# Side-chain changes in a minibinder against nucleoredoxin-like 2

Target, nucleoredoxin-like 2 from Euteleostomi (possibly a single domain): MVDLFSGRILVNLEGGFVDPEQALENKIVGLYFSAAWCSLCRDFTPTLCDFYSELVDVATHPAPFQIVFISSDRSRDEMTSFMYKMHPGWLALPFHDPLKQ

Starting binder, 67 residues: MSDDERDLEDKARRIAAELEELAEELFEILEDDDEEGREERIEAILEKNARLWARLIRLLREEREED

In silico complex, binder last:
């Protein structure tokens, strides 16, 4: 899992850069492929947020669990707007591009 | 640690492995120069990803509801 992010950087909700090796160390990593243009994704995202909170925020023994959002949104603004509807503790791959999606 | 907690962890790890396999599939689509049907393939991946997550959530919530 961490090898997928080797040589890359993650971002948090505020756009801050996060080192995947430190952030994902000893964690179960769930990949959430999503985009604001996908209606199923928009409908599902709140459910995943609630589940993550049950495991990480509420549990007496929080699960060592982290979600990484991998966006297929077509612009940085769409990705950023969608991330505000996600759990604030999630991380994401940066919107790559100056050339293409 | 109860057997239920260990079983839950095993199920979660199996779904995480499926999500990793799906990630590899998506990255190959994004790197492929063949763009015919690419948006439809991406949307299918997003929906499959959501369905895998829904399966995980249902299994874990179902187990928590049983005494």

The binder lays two helices across a largely hydrophobic site. This includes the target's strand residues I28 to S34, its loop residues W37 and C38, and a helical face bearing F44, L48 and F51. All structures and outcomes here are computed predictions, untested by experiment.

Each design alters the parent sequence, meaning the best sequence so far, and is compared with it.

## A54→F

A54→F leaves predicted binding about the same, and the parent sequence stands. Alanine on the binder's second helix already touches target F44, and the much larger ring finds no additional partner.

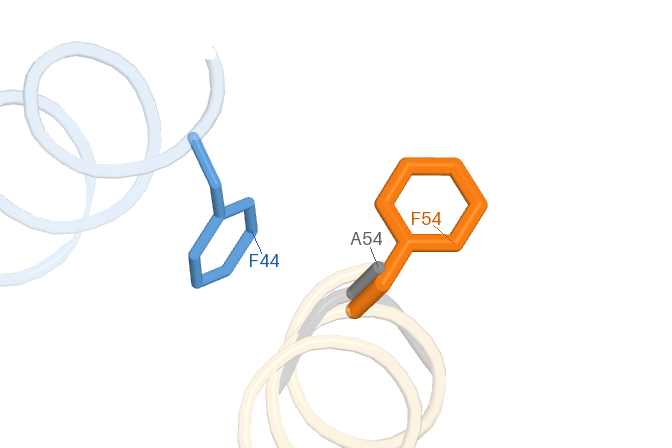
A54→F beside target F44, with the old side chain gray, the new one orange and target residues blue. Throughout, dashed lines are the polar contacts of just the one model drawn; the text follows the consensus of the predictions, so the two can differ.

## E20→A

With E20→A, the model sees no real difference, and the change is dropped. The first-helix glutamate rests against target M1, which alanine scarcely reaches. That contact appears dispensable.

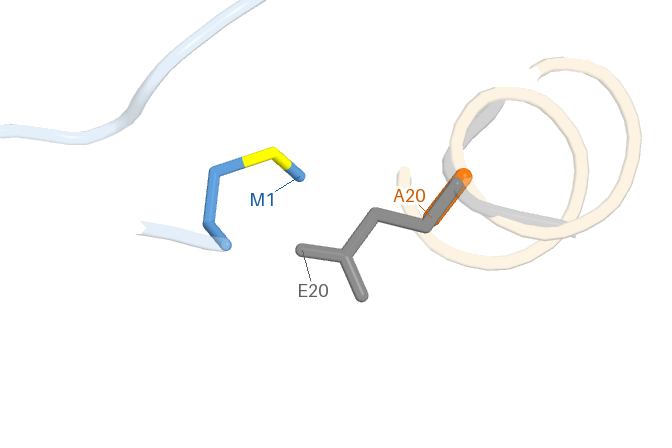
E20→A beside target M1.

## R64→K

R64→K is expected neither to help nor to hurt, so arginine stays. Lysine preserves the positive charge late in the second helix but loses the salt bridge to target E54, suggesting that this pairing contributes little.

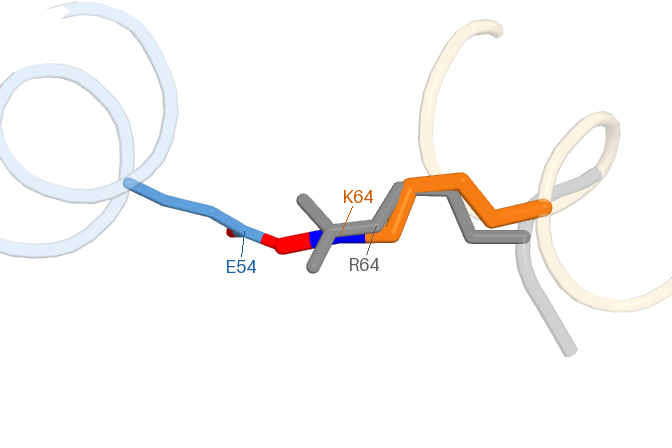
R64→K beside target E54.

## L46→H

L46→H is predicted to improve binding and enters the parent sequence. Histidine keeps the second-helix leucine's contacts with target F33, S34, W37, C38 and C41, and adds a hydrogen bond to target S72. A ring that can both pack and hydrogen-bond plausibly suits this partly polar pocket. Binder L19, L22 and I45 also gain contacts while I57 loses some, so the benefit may extend beyond the new bond.

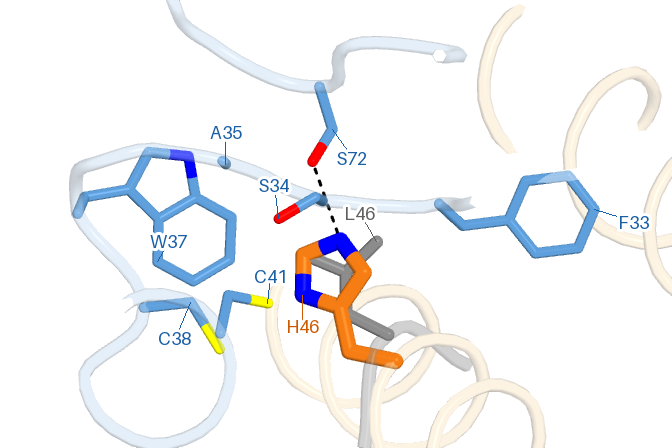
L46→H among target F33, S34, W37, C38, C41 and S72.

## I57→M

The I57→M design is predicted to bind more tightly and becomes the parent sequence. In the preceding parent, this second-helix isoleucine packs only against target F51, whereas methionine also reaches F44 and T47. Its longer, unbranched chain probably follows the target's helical face more easily.

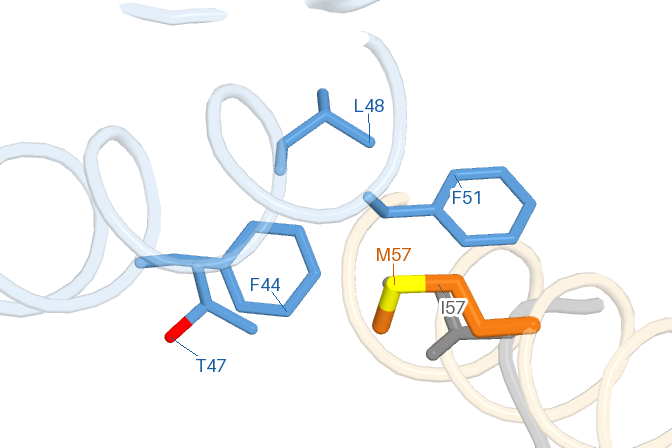
I57→M against target F44, T47, L48 and F51.

## L60→F/R64→Y

Together, L60→F/R64→Y have little effect on predicted binding and are not retained. At binder position 60, phenylalanine keeps target F51 and exchanges P62 for L55. Tyrosine at 64 also meets L55, giving up the salt bridge to target E54 and contact with V58. The changes could each be neutral or could offset one another.

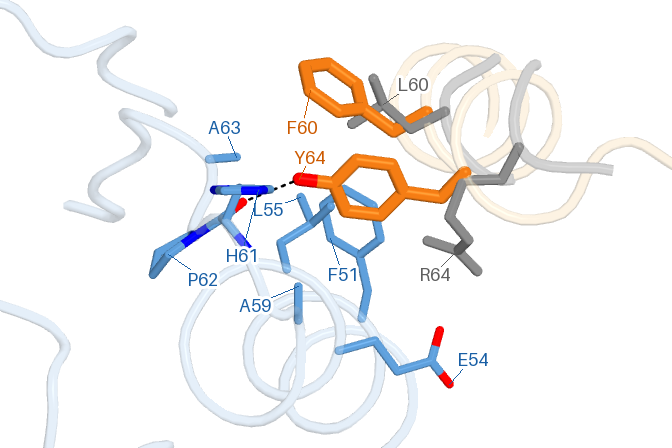
L60→F/R64→Y near target F51, E54, L55 and P62.

## D33→P

By the model, D33→P is about as likely to bind as the parent sequence, which is kept. The aspartate lies in the loop between the binder's helices, with no lasting target contact. Proline restricts the backbone but only grazes target P98.

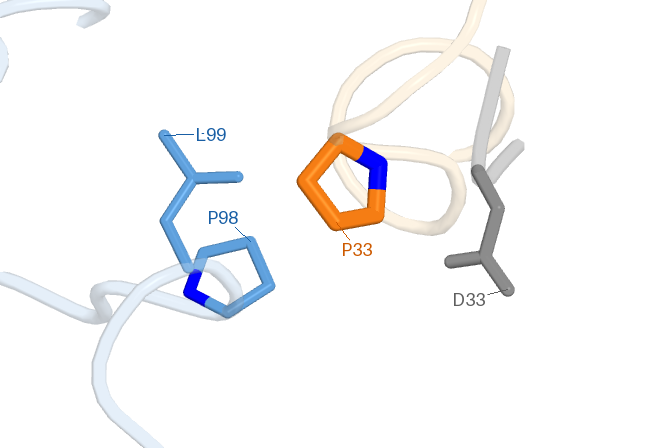
D33→P near target P98 and L99, with the old binder laid onto the new pose.

## L19→F/L26→H/L60→F

L19→F/L26→H/L60→F is predicted to boost binding, and all three changes carry forward. On the first helix, F19 extends leucine's contact with target G30 to L31; glycine's lack of a side chain may leave room for the ring. Binder H26 keeps its packing against target F33 and adds a hydrogen bond to S72. Binder F60 again holds target F51 and trades P62 for L55. No single change can be credited, although the earlier neutral design containing F60 hints that the first helix matters here.

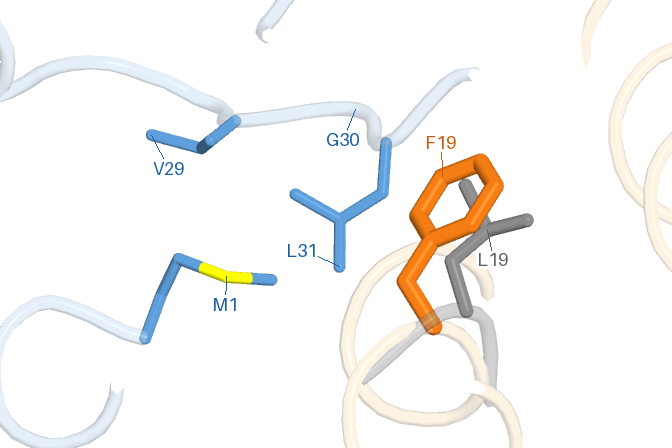
L19→F beside target M1, V29, G30 and L31.

## A50→I/E63→F

The pair A50→I/E63→F is more likely to bind, by the model, and joins the parent sequence. On the second helix, isoleucine reaches target L40 as well as the F44 that alanine touched, plausibly filling a hydrophobic gap. Neither glutamate nor phenylalanine at binder position 63 holds a target contact. The contacts therefore point toward I50, but the two changes are not tested separately.

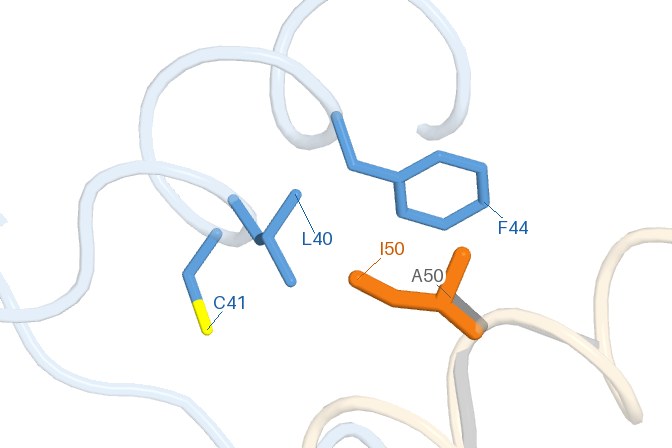
A50→I against target L40, C41 and F44.

## W53→N

W53→N is predicted to impair binding, so tryptophan stays. Its large ring projects from the second helix to bridge the target's strands and helix, contacting G30, L31, F44, L48, F51, F65 and I67. Asparagine still hydrogen-bonds to the backbone of target L31, but its packing shrinks to F44 and L48. The hydrogen bond apparently cannot make up for the lost nonpolar surface.

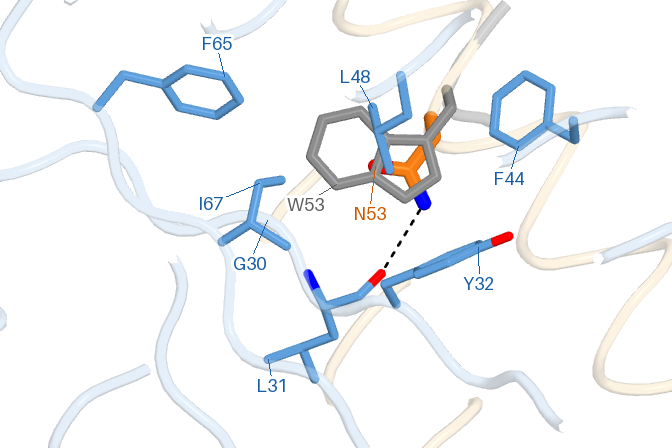
W53→N among target G30, L31, F44, L48, F65 and I67.

## L30→M/D33→P/E43→D

Predicted binding holds steady with L30→M/D33→P/E43→D, and the parent sequence is unchanged. Binder L30 only brushes target L99 and K100, and neither M30 nor P33 makes a stable contact. On the second helix, the shorter aspartate at 43 still lies against target W37, so glutamate's extra length seems unnecessary.

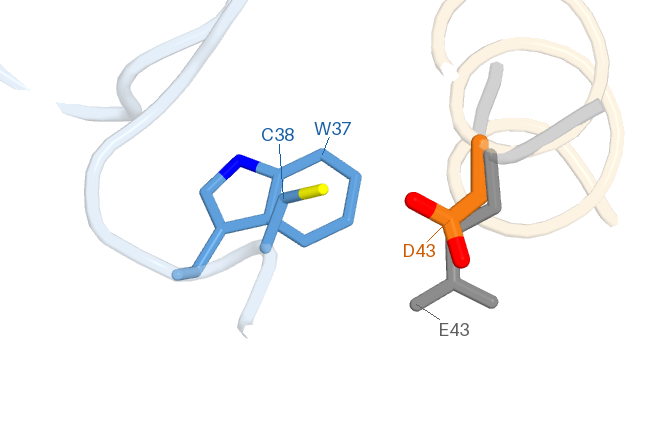
E43→D beside target W37 and C38.

## D3→P/E31→R/E47→A

D3→P/E31→R/E47→A makes no appreciable difference in the model and is set aside. Binder position 3 remains out of contact. At the end of the first helix, R31 reaches where glutamate did not, hydrogen-bonding to the backbone of target L99 and touching Q101. Meanwhile, alanine at 47 largely gives up glutamate's contact with target L40. The gain and loss may cancel, or both may be minor.

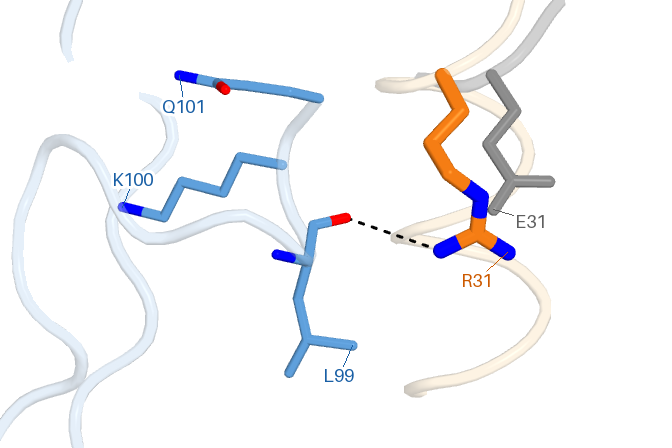
E31→R near target L99, K100 and Q101.

## A16→W/H26→W/L30→H

The first-helix changes A16→W/H26→W/L30→H are expected to hurt and are discarded. Binder W16 presses against target M1, I28 and V29, which alanine hardly reached. Binder W26 keeps target F33, adds I70 and L93, and hydrogen-bonds to S72, while H30 grazes S72 instead of L99 and K100. Elsewhere, binder R13 loses target I28, F27 loses I70, and L56 loses F65. The bulky rings may disturb the existing fit, though the cause is not isolated.

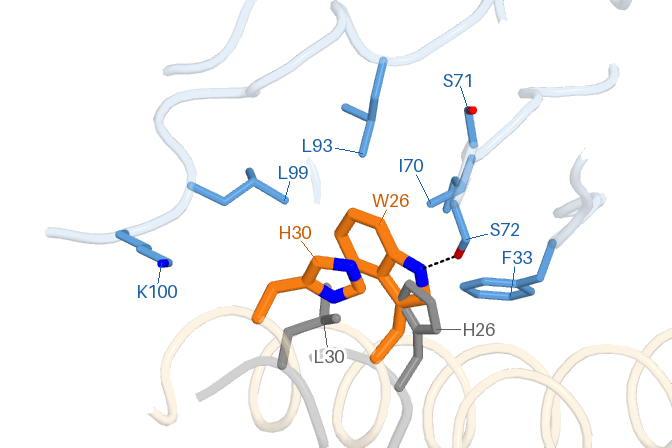
H26→W/L30→H near target F33, I70, S72, L93, L99 and K100.

## L30→M

L30→M alone gives much the same prediction as the parent sequence, so leucine remains. Methionine loses the faint contact with target L99 and K100, which supports a peripheral role for this first-helix position.

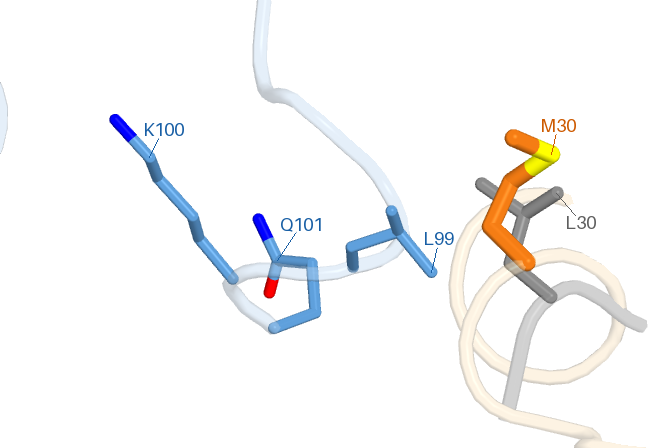
L30→M near target L99, K100 and Q101.

## R13→K/L30→Q/I45→V

With R13→K/L30→Q/I45→V, the binder is predicted to bind more weakly, and none of the changes is kept. Binder R13 hydrogen-bonds to the backbone of target K27 and lies along I28; lysine does neither. Binder Q30 only skims target S72 and K100, and V45 still meets target F33. Losing arginine's longer reach and hydrogen-bonding group is the likeliest explanation, although the other changes may contribute.

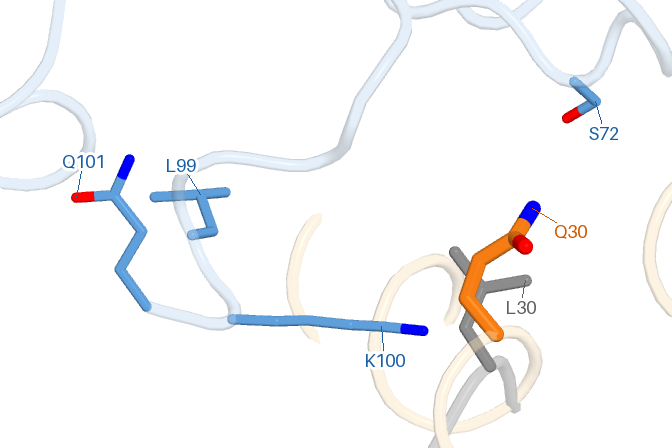
L30→Q near target S72, L99, K100 and Q101.

## F19→L/F27→S/L59→A

F19→L/F27→S/L59→A is predicted to diminish binding, leaving the parent sequence in place. Leucine at 19 keeps target G30 but loses L31. The small, polar serine at 27 abandons phenylalanine's hydrophobic contacts with target I70, L93 and L99. Binder position 59 is out of contact either way. Removing the two first-helix rings probably explains the loss, but their shares cannot be separated.

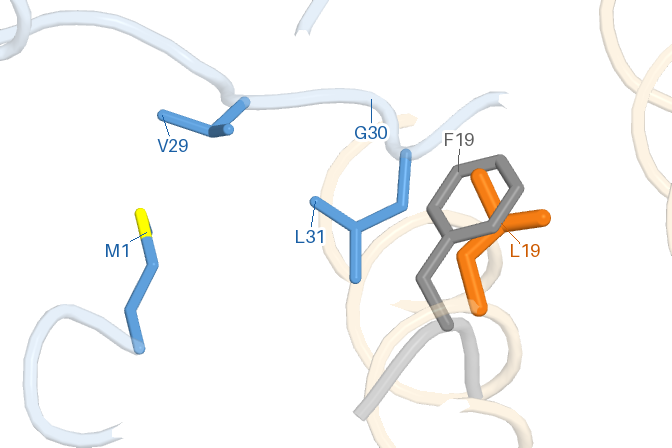
F19→L beside target M1, V29, G30 and L31.

## The resulting binder

The best design carries L19→F/L26→H/L46→H/A50→I/I57→M/L60→F/E63→F. By the model, it is far more likely to bind than the starting binder, and its interface is predicted with confidence.

Final sequence: MSDDERDLEDKARRIAAEFEELAEEHFEILEDDDEEGREERIEAIHEKNIRLWARLMRLFREFREED

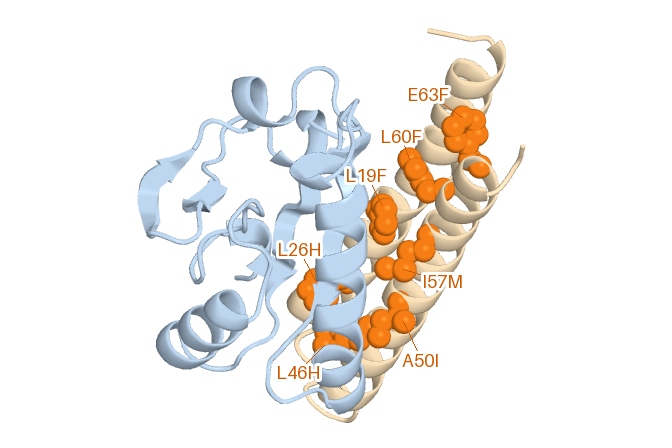
The whole final complex, with the target pale blue, the binder pale orange and side chains that differ from the start as orange spheres.

## What this target wants from a binder

The predictions favor a hydrophobic second helix centered on binder W53, whose large ring spans the target's strands and helix. Beside it, flexible M57 covers target F44, T47, L48 and F51, and binder N49 hydrogen-bonds to the backbone of target L31 and F33. Nonpolar I50 and F60 extend the packing to target L40 and L55, though both were adopted alongside other changes.

Near target F33, W37 and S72, the predictions favor histidine over leucine at binder position 46, with less direct support for histidine at 26. Their hydrogen bonds to S72 come and go between models and are absent from the final one, so shape may matter as much as bonding. On the first helix, grouped changes support aromatic rings at 19 and 27 and an arginine at 13 that reaches the target backbone.

The predictions argue against replacing W53 with a small polar residue, stripping the first helix of its phenylalanines, or crowding it with tryptophans. The changes tried at binder positions 20, 33, 54 and 64 bring no predicted gain. Added bulk appears most useful where it reaches more of the hydrophobic site without displacing existing contacts.